# Side-chain preferences at a minibinder interface with a Ferroplasma zinc ribbon protein

A surface rich in tyrosine poses a mixed chemical problem: its rings offer nonpolar area to bury, while its hydroxyl groups need partners once water is displaced. The site considered here, on the ChsH2 rubredoxin-like zinc ribbon domain-containing protein from Ferroplasma, spreads such residues over helices, strands and loops, with charged groups among them. A helical minibinder of 72 residues is modelled against it.

Target sequence: MKLDEIYEEYNKHFSIGILPYTKCMNCGKVYYYPRDSCPVCGKGDLKIMQSTGHGTVYSYTKFNNGFYGIISFSEGFRAYMDISGNNPGIGMEVEIKFKKIKDNLLPYAELR

Starting binder sequence: QNISHQQMYFMHQLLVDEGHPEGVHLVREAWEKSRGDLRKFRRIFRKLAKQAGMSKKVVNDFFDEIDRVFFQ

Backbone model:
């Protein structure tokens, strides 16, 4: 699968409210960042997976009037996104939701 | 040249996947301060990264990858 096709697949998943991630079918590494080869073994046998959208706050920061951070998912990958809600804390549970930012539907983490 | 919201989020993810959490939150700050302008973003991010103690190699590798993927 070519890199531009992977980005297109990610955007399609976002548009239907699904958080994608990638799994290397050779070594089993899971990761979020779109790549056309595995970051661990270098093989090109990659599969786009669908996350349940449930995770926990790994780290966060406040900038201006918003919260942003790294979410850990039970599937074994981490992703950076906006965090909605007051007073996020490390270890708090989140559910992934989607919001329109300009012309794109993008994921964010809603505190439970 | 402008950095889109989607590009900004994936740029954070590159640092997450490569194990550089010390720099992850600096991407957001540089992107907002640059108002998405790529030249300003690079200048601001380098300054913030130096202040945060990120190695020059990590920063250069990061810029090389985003150029390859998004900006040539």
């Amino acid at each position: 699968m070519k890199l531009d096709e992977i980005y297109e697949e990610y955007n399609k998943h976002f548009s239907i409210g699904i958080l994608p991630y990638t799994k290397c079918m050779n070594c089993g590494k899971v990761y979020y960042y779109p790549r056309d080869s595995c970051p661990v073994c270098g093989k090109g046998d990659l599969k786009i997976m669908q996350s349940t959208g449930h995770g926990t706050v790994y780290s966060y920061t406040k900038f201006n009037n918003g919260f942003y951070g790294i979410i850990s998912f039970s599937e074994g990958f981490r992703a950076y996104m906006d965090i909605s809600g007051n007073n996020p804390g490390i270890g708090m549970e989140v559910e992934i939701k989607f919001k329109k930012i300009k012309d794109n539907l993008l994921p964010y983490a809603e505190l439970r | 040249q402008n950095i889109s919201h989607q590009q900004m989020y994936f740029m954070h993810q590159l640092l997450v996947d490569e194990g550089h959490p010390e720099g992850v939150h600096l991407v957001r700050e540089a992107w907002e301060k640059s108002r998405g302008d790529l030249r300003k973003f690079r200048r601001i991010f380098r300054k913030l990264a130096k202040q945060a103690g990120m190695s020059k190699k990590v920063v250069n590798d990061f810029f090389d990858e985003i150029d390859r993927v998004f900006f040539q």

All structures and outcomes are computed, with each verdict resting on a prediction model's score for the interface and not on an experiment. Each variant carries one or more swaps in the binder and is compared with the baseline, the best design up to that point.

## Polar contacts along the target's strands

The first variant, p.Gln13Glu, alters a helix 1 glutamine that lies against target Tyr32, Tyr33 and Ala79 and hydrogen bonds to the backbone of target Arg78 and Tyr80. Predicted affinity falls, and the starting design remains the baseline. The variant cannot be placed with confidence, so its contacts are unknown. An amide both donates and accepts hydrogen bonds, whereas a carboxylate only accepts, which probably suits this stretch of backbone less well.

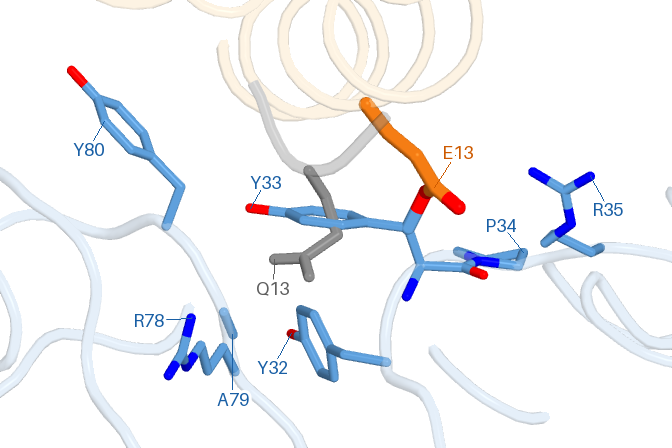
Binder p.Gln13Glu near target Tyr32, Tyr33, Arg78 and Tyr80, with the old side chain in gray, the new one in orange and target residues in blue. These views use one predicted model apiece and draw its polar contacts as dashes; the discussion ignores those that don't recur across predictions.

On helix 2, p.Arg28Glu reverses the charge of a residue that forms a salt bridge with target Asp82 and both touches and hydrogen bonds to target Tyr68. The variant scores below the baseline. No reliable binding geometry emerges, although repulsion between the new carboxylate and Asp82 is a plausible cause.

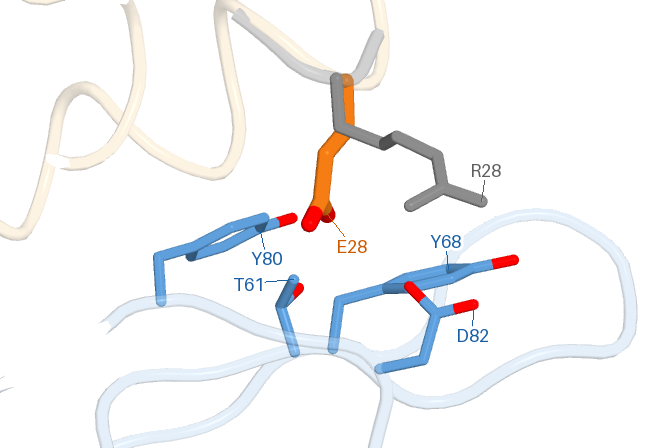
Binder p.Arg28Glu, laid onto the earlier design's pose, with target Thr61, Tyr68, Tyr80 and Asp82.

The pair p.Tyr9Lys + p.Arg28Gln changes the same arginine together with binder Tyr9, which rests on target Tyr80, Asp82 and Leu106 and hydrogen bonds to Asp82. This combination is computed to be unfavorable, and its placement is uncertain. Both binder partners of Asp82 are replaced at once, which may explain the result, but neither swap can be blamed individually.

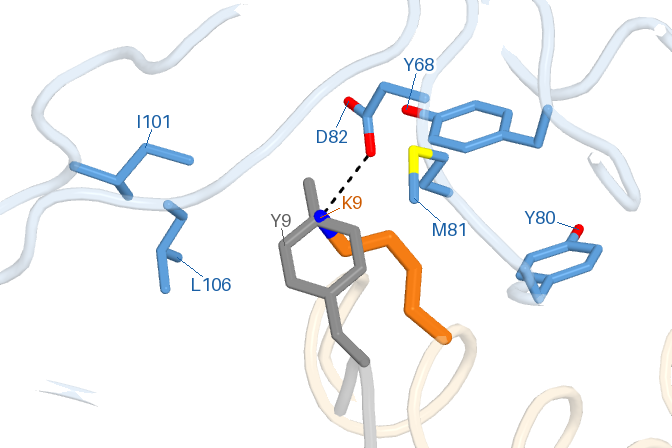
Binder p.Tyr9Lys beside target Tyr80, Asp82, Ile101 and Leu106.

## The tyrosine loop and the adjoining strands

In p.Leu14Tyr + p.Val16Leu, two helix 1 side chains grow. Binder Leu14 touches target Tyr33, and binder Val16 meets target Ile70 and Arg78. Predicted affinity rises sharply, and both swaps enter the baseline. Tyr14 keeps the Tyr33 contact, while Leu16 adds target Ala79 to the valine's partners. Around target Tyr33, binder Phe10 loses contact, binder Asp17 gains packing, and binder Glu65 gains packing and a hydrogen bond. Fuller coverage of the strands and a better enclosed Tyr33 could both contribute, though the share of each swap is unresolved.

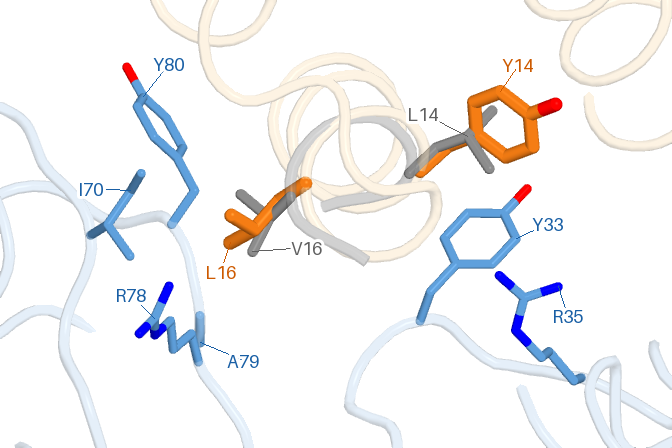
Binder p.Leu14Tyr + p.Val16Leu with target Tyr33, Ile70, Arg78 and Ala79.

The swap p.Glu65Gln neutralizes the helix 4 glutamate that now leans on and hydrogen bonds to target Tyr33. It comes out far behind in the prediction. Glutamine preserves the hydrogen bond but loses the packing. A charged acceptor may engage the tyrosine hydroxyl better, although so small a change in contacts does not fully explain so large a drop.

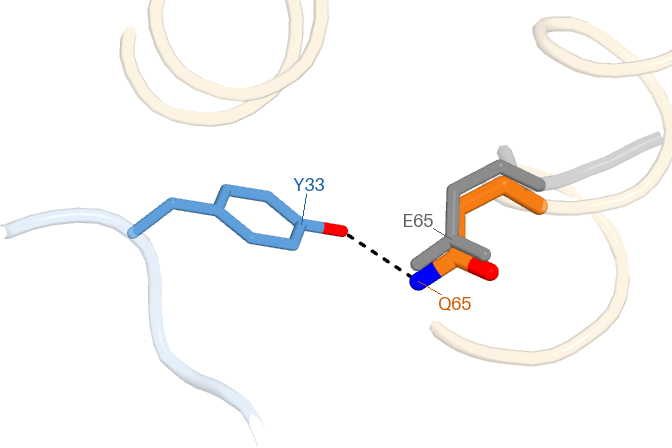
Binder p.Glu65Gln next to target Tyr33.

Applied to the current baseline, p.Arg28Glu replaces an arginine that lies against target Phe63 and Tyr68, hydrogen bonds to target Tyr80 and pairs with target Asp82. The result is greatly inferior by the score. Glutamate retains only Phe63. Binder His12 also loses its hydrogen bond to target Tyr80, and binder Phe10 and Val69 part from target Tyr32 and Leu3, respectively. The charge reversal appears to unsettle the interface well beyond its own position.

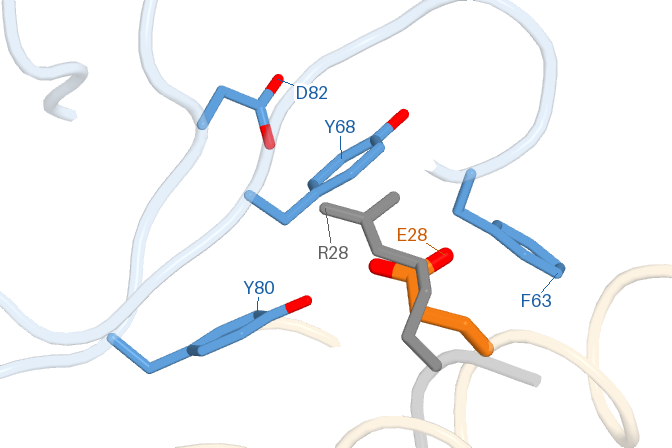
Binder p.Arg28Glu among target Phe63, Tyr68, Tyr80 and Asp82.

## The flanks of the site

The variant p.Glu32Trp + p.Val69Leu enlarges binder Glu32, which touches target Phe63, and binder Val69, which sits against Leu3 and Tyr7 in the target's helical region. Predicted affinity falls. Trp32 reaches target Asn64 as well as Phe63, Leu69 trades target Tyr7 for Tyr33, and binder Gln6 picks up packing and a hydrogen bond with Tyr7. The added contacts bring no net benefit, and they do not reveal which swap is costly.

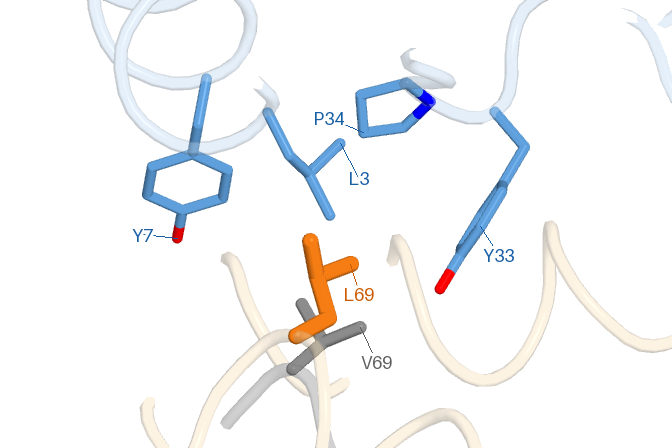
Binder p.Val69Leu with target Leu3, Tyr7, Tyr33 and Pro34.

Two side chains are trimmed in p.Gln6Asn + p.Tyr14Phe. Binder Gln6 hydrogen bonds to target Asn11 and touches target Leu106, while binder Tyr14 rests on target Tyr33. The pair scores far below the baseline. Both new residues keep the same partners, so the contacts offer no explanation. The shorter reach of asparagine or the missing hydroxyl might matter, but the two cannot be separated here.

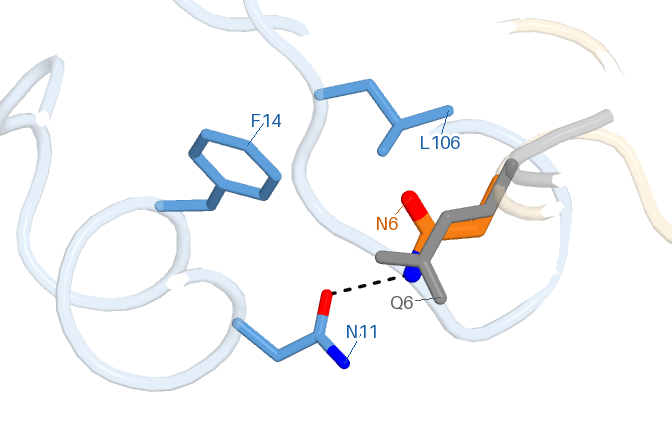
Binder p.Gln6Asn near target Asn11, Phe14 and Leu106.

## The strand face around target Tyr80

With p.His12Met, a flexible nonpolar chain replaces a helix 1 histidine that both contacts and hydrogen bonds to target Tyr80. The swap is computed to be strongly unfavorable. Methionine touches target Tyr68 and Tyr80 but makes no hydrogen bond. Neighboring contacts also shift, with binder Tyr9 leaving target Leu106 and binder Leu16 exchanging target Ala79 for Tyr80. Nonpolar contact seems a poor substitute for the histidine's directional bond.

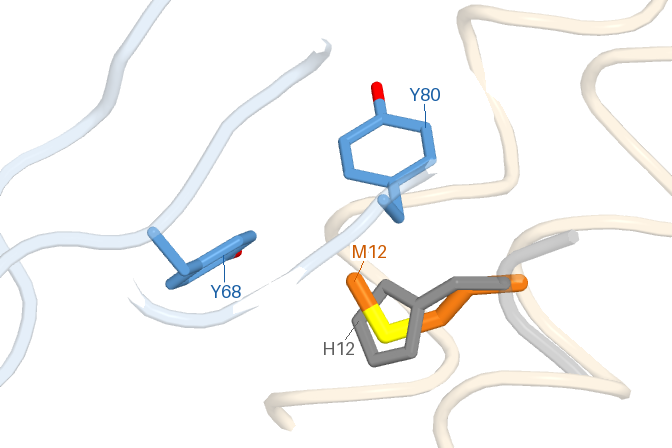
Binder p.His12Met beside target Tyr68 and Tyr80.

The combination p.Tyr14His + p.Arg28Leu changes the ring lying on target Tyr33 and the arginine that engages target Phe63, Tyr68, Tyr80 and Asp82. Predicted affinity falls steeply. His14 still meets Tyr33, although binder Asp17 no longer packs there. Leu28 keeps Phe63 and Tyr68 but forms neither the salt bridge nor the hydrogen bond. That loss is a likely contributor, in line with the other swaps at position 28, though His14 may share the cost.

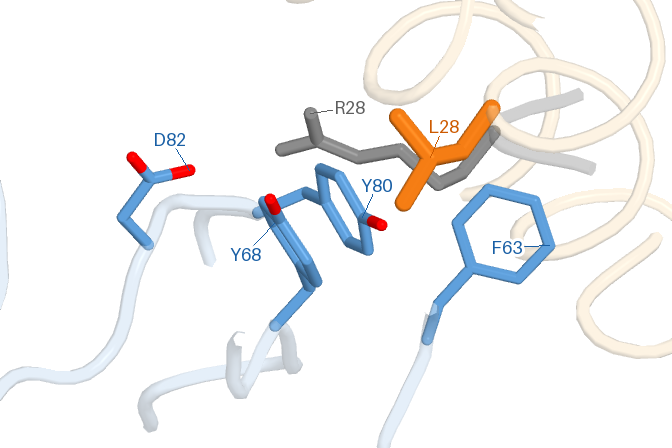
Binder p.Arg28Leu with target Phe63, Tyr68, Tyr80 and Asp82.

On its own, p.Tyr9Lys removes the ring that covers target Tyr80, Asp82 and Leu106, along with its hydrogen bond to Asp82. The prediction puts this variant far behind and yields no dependable arrangement of the complex. Lysine could in principle pair with aspartate, so the result suggests that the flat, broad shape of tyrosine matters more here than a complementary charge.

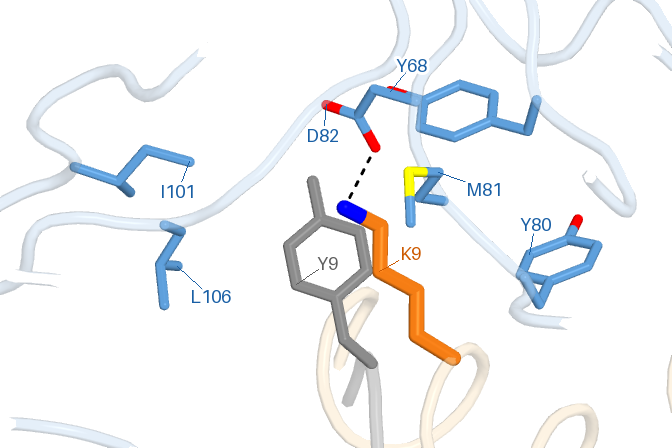
Binder p.Tyr9Lys among target Tyr68, Tyr80, Asp82 and Leu106.

In helix 2, p.His25Phe replaces a histidine whose only partner in the baseline is target Thr61. The variant scores above the baseline, and the swap is carried forward. Phenylalanine keeps Thr61 and extends across target Tyr60, Gly69, Ile70 and Tyr80. Since glycine has no side chain, the strand face probably offers a hollow here that the larger, less polar ring fills more completely.

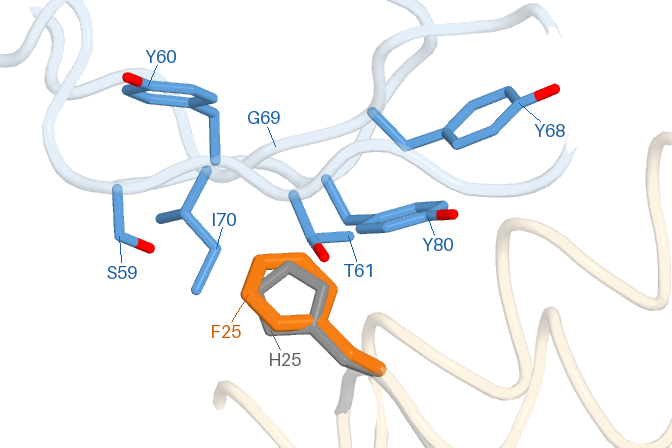
Binder p.His25Phe with target Tyr60, Thr61, Gly69, Ile70 and Tyr80.

## Contacts across the strands, loop and helical region

The variant p.Leu16Met + p.Glu65Lys alters the leucine seated on target Ile70, Arg78 and Ala79 and the glutamate bonded to target Tyr33. It is markedly inferior by the score. The model does not settle on a trustworthy placement. Lysine cannot accept a hydrogen bond as glutamate does, which makes position 65 a reasonable suspect, but the effect of the methionine is not isolated.

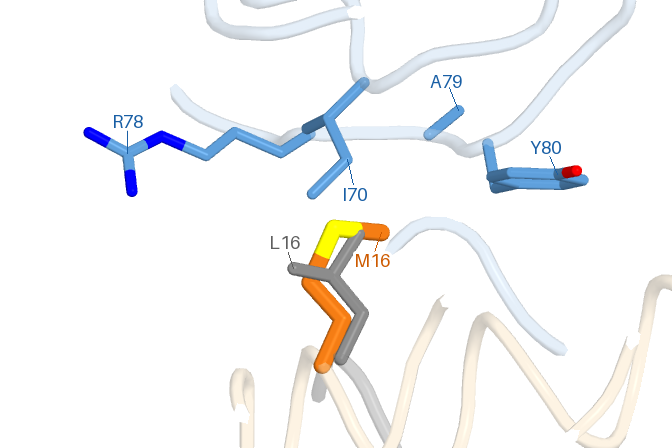
Binder p.Leu16Met near target Ile70, Arg78, Ala79 and Tyr80.

The swap p.Glu29Asp shortens a helix 2 side chain that lies against target Phe63, leaving its charge intact. Predicted affinity falls. Aspartate only grazes Phe63, and binder Phe25 loses target Ile70. The extra methylene of glutamate probably supplies the reach needed to meet the ring.

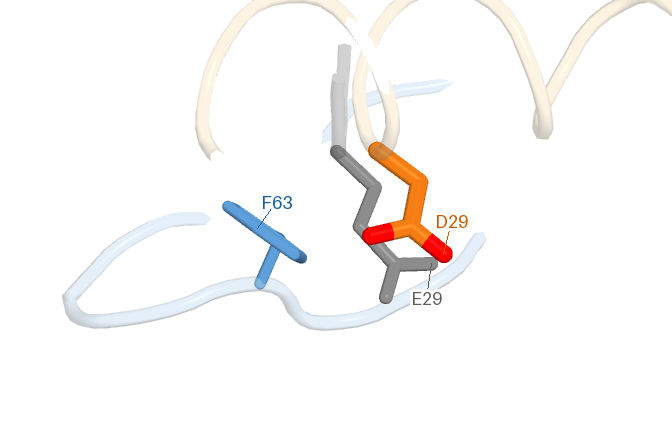
Binder p.Glu29Asp next to target Phe63.

In p.Tyr9Lys + p.Val69Ile, the tyrosine over target Tyr80, Asp82 and Leu106 changes along with the valine against target Leu3 and Tyr7. The pair is computed to be highly unfavorable, and the complex is too uncertain for contacts to be assigned. Because p.Tyr9Lys alone has a similarly large effect, it could account for the result, leaving the tolerance for isoleucine unknown.

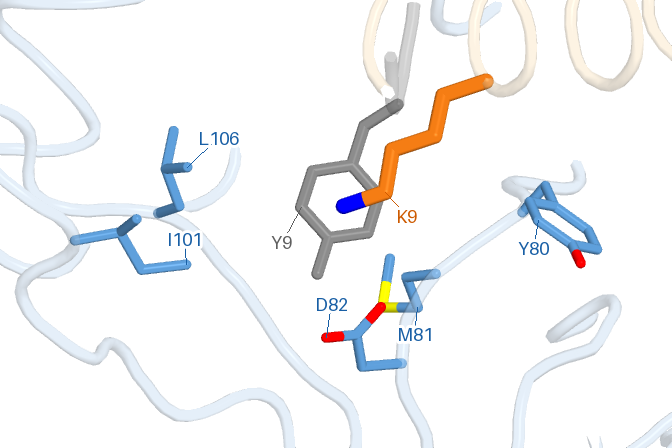
Binder p.Tyr9Lys with target Tyr80, Met81, Asp82 and Leu106.

With p.Glu65Tyr, an aromatic ring takes the place of the carboxylate that touches and hydrogen bonds to target Tyr33. This design scores far below the baseline. The new ring makes only glancing contact with target Tyr7 and Tyr33. Binder Tyr14 loses Tyr33, binder Asp17 loses its bond to that residue's backbone, and binder Phe10 shifts from target Tyr32 to Tyr33. The loop appears to favor both the size and the charge of glutamate, given that glutamine also fares poorly.

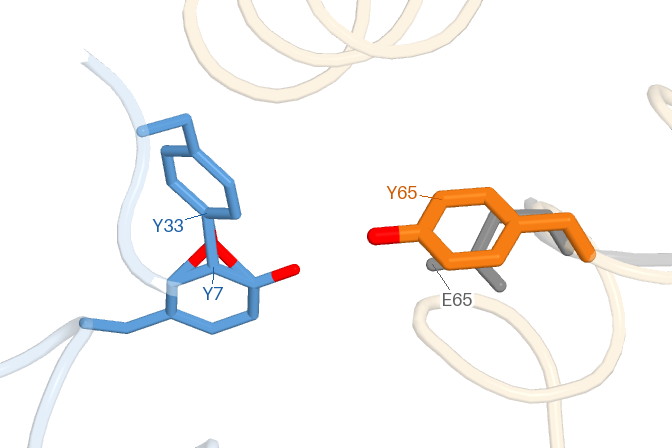
Binder p.Glu65Tyr near target Tyr7 and Tyr33.

The single swap p.Arg28Gln neutralizes the arginine, which in this baseline pairs with target Asp82 and meets target Tyr68 through packing and a hydrogen bond. It comes out behind in the prediction. Glutamine lies against target Phe63 and Tyr68 and hydrogen bonds to target Tyr80, but the salt bridge is gone and binder Phe25 slips from target Ile70. Every replacement tried at position 28 lacks a positive charge, which points to the ion pair as the feature that matters.

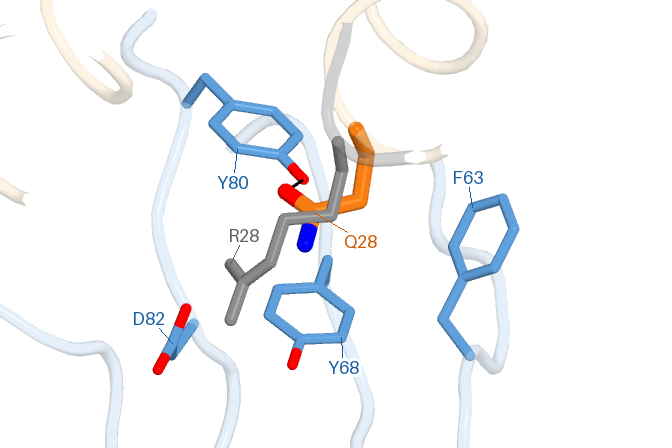
Binder p.Arg28Gln among target Phe63, Tyr68, Tyr80 and Asp82.

The pair p.Phe10Ile + p.Val69Leu changes binder Phe10, nestled among target Tyr7, Tyr10, Phe14, Tyr32 and Pro34, and binder Val69, beside target Leu3 and Tyr7. Predicted affinity falls by a wide margin. Ile10 reaches only target Tyr7 and Tyr33, Leu69 keeps only Leu3, and binder Glu65 loses its packing against Tyr33. Underfilling of the aromatic pocket is a likely cause, although the leucine may add to the loss.

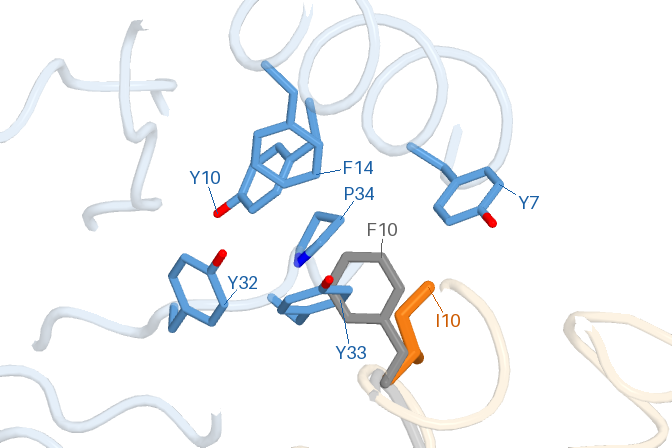
Binder p.Phe10Ile with target Tyr7, Tyr10, Phe14, Tyr32, Tyr33 and Pro34.

## The interface as a whole

The best design of the series carries p.Leu14Tyr + p.Val16Leu + p.His25Phe. It scores far above the starting design, and its interface is predicted with confidence.

Its sequence is: QNISHQQMYFMHQYLLDEGHPEGVFLVREAWEKSRGDLRKFRRIFRKLAKQAGMSKKVVNDFFDEIDRVFFQ

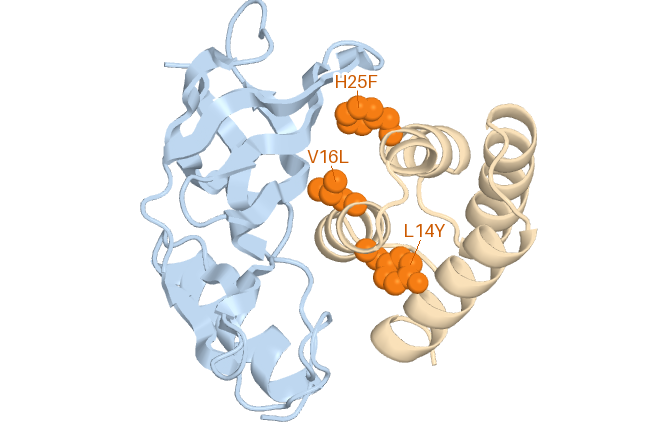
The whole final complex, with the target in pale blue, the binder in pale orange and the side chains that differ from the start as orange spheres.

The predictions favor a binder whose first helix combines close packing with well-placed polar groups. Binder Tyr9 supplies a ring and a hydroxyl at target Asp82, binder His12 a hydrogen bond to target Tyr80, and binder Gln13 a neutral amide for the strand backbone. Binder Phe10 occupies the aromatic pocket, while binder Tyr14 and Leu16 cover target Tyr33 and the patch around target Ala79, although the evidence for these three comes only from paired swaps.

On helix 2 of the binder, the preferred residues are a nonpolar ring at position 25, arginine at 28 to pair with target Asp82, and a side chain with glutamate's reach at 29. On helix 4, glutamate at 65 is favored as a partner for target Tyr33, and no variant supports enlarging binder Val69.

The changes to avoid, by these predictions, are an acid at binder position 13, lysine at 9, loss or reversal of charge at 28 or 65, and the exchange of the hydrogen bond at 12 for packing alone. Added bulk appears most useful where it covers open surface on the target's strands while leaving these polar pairings intact.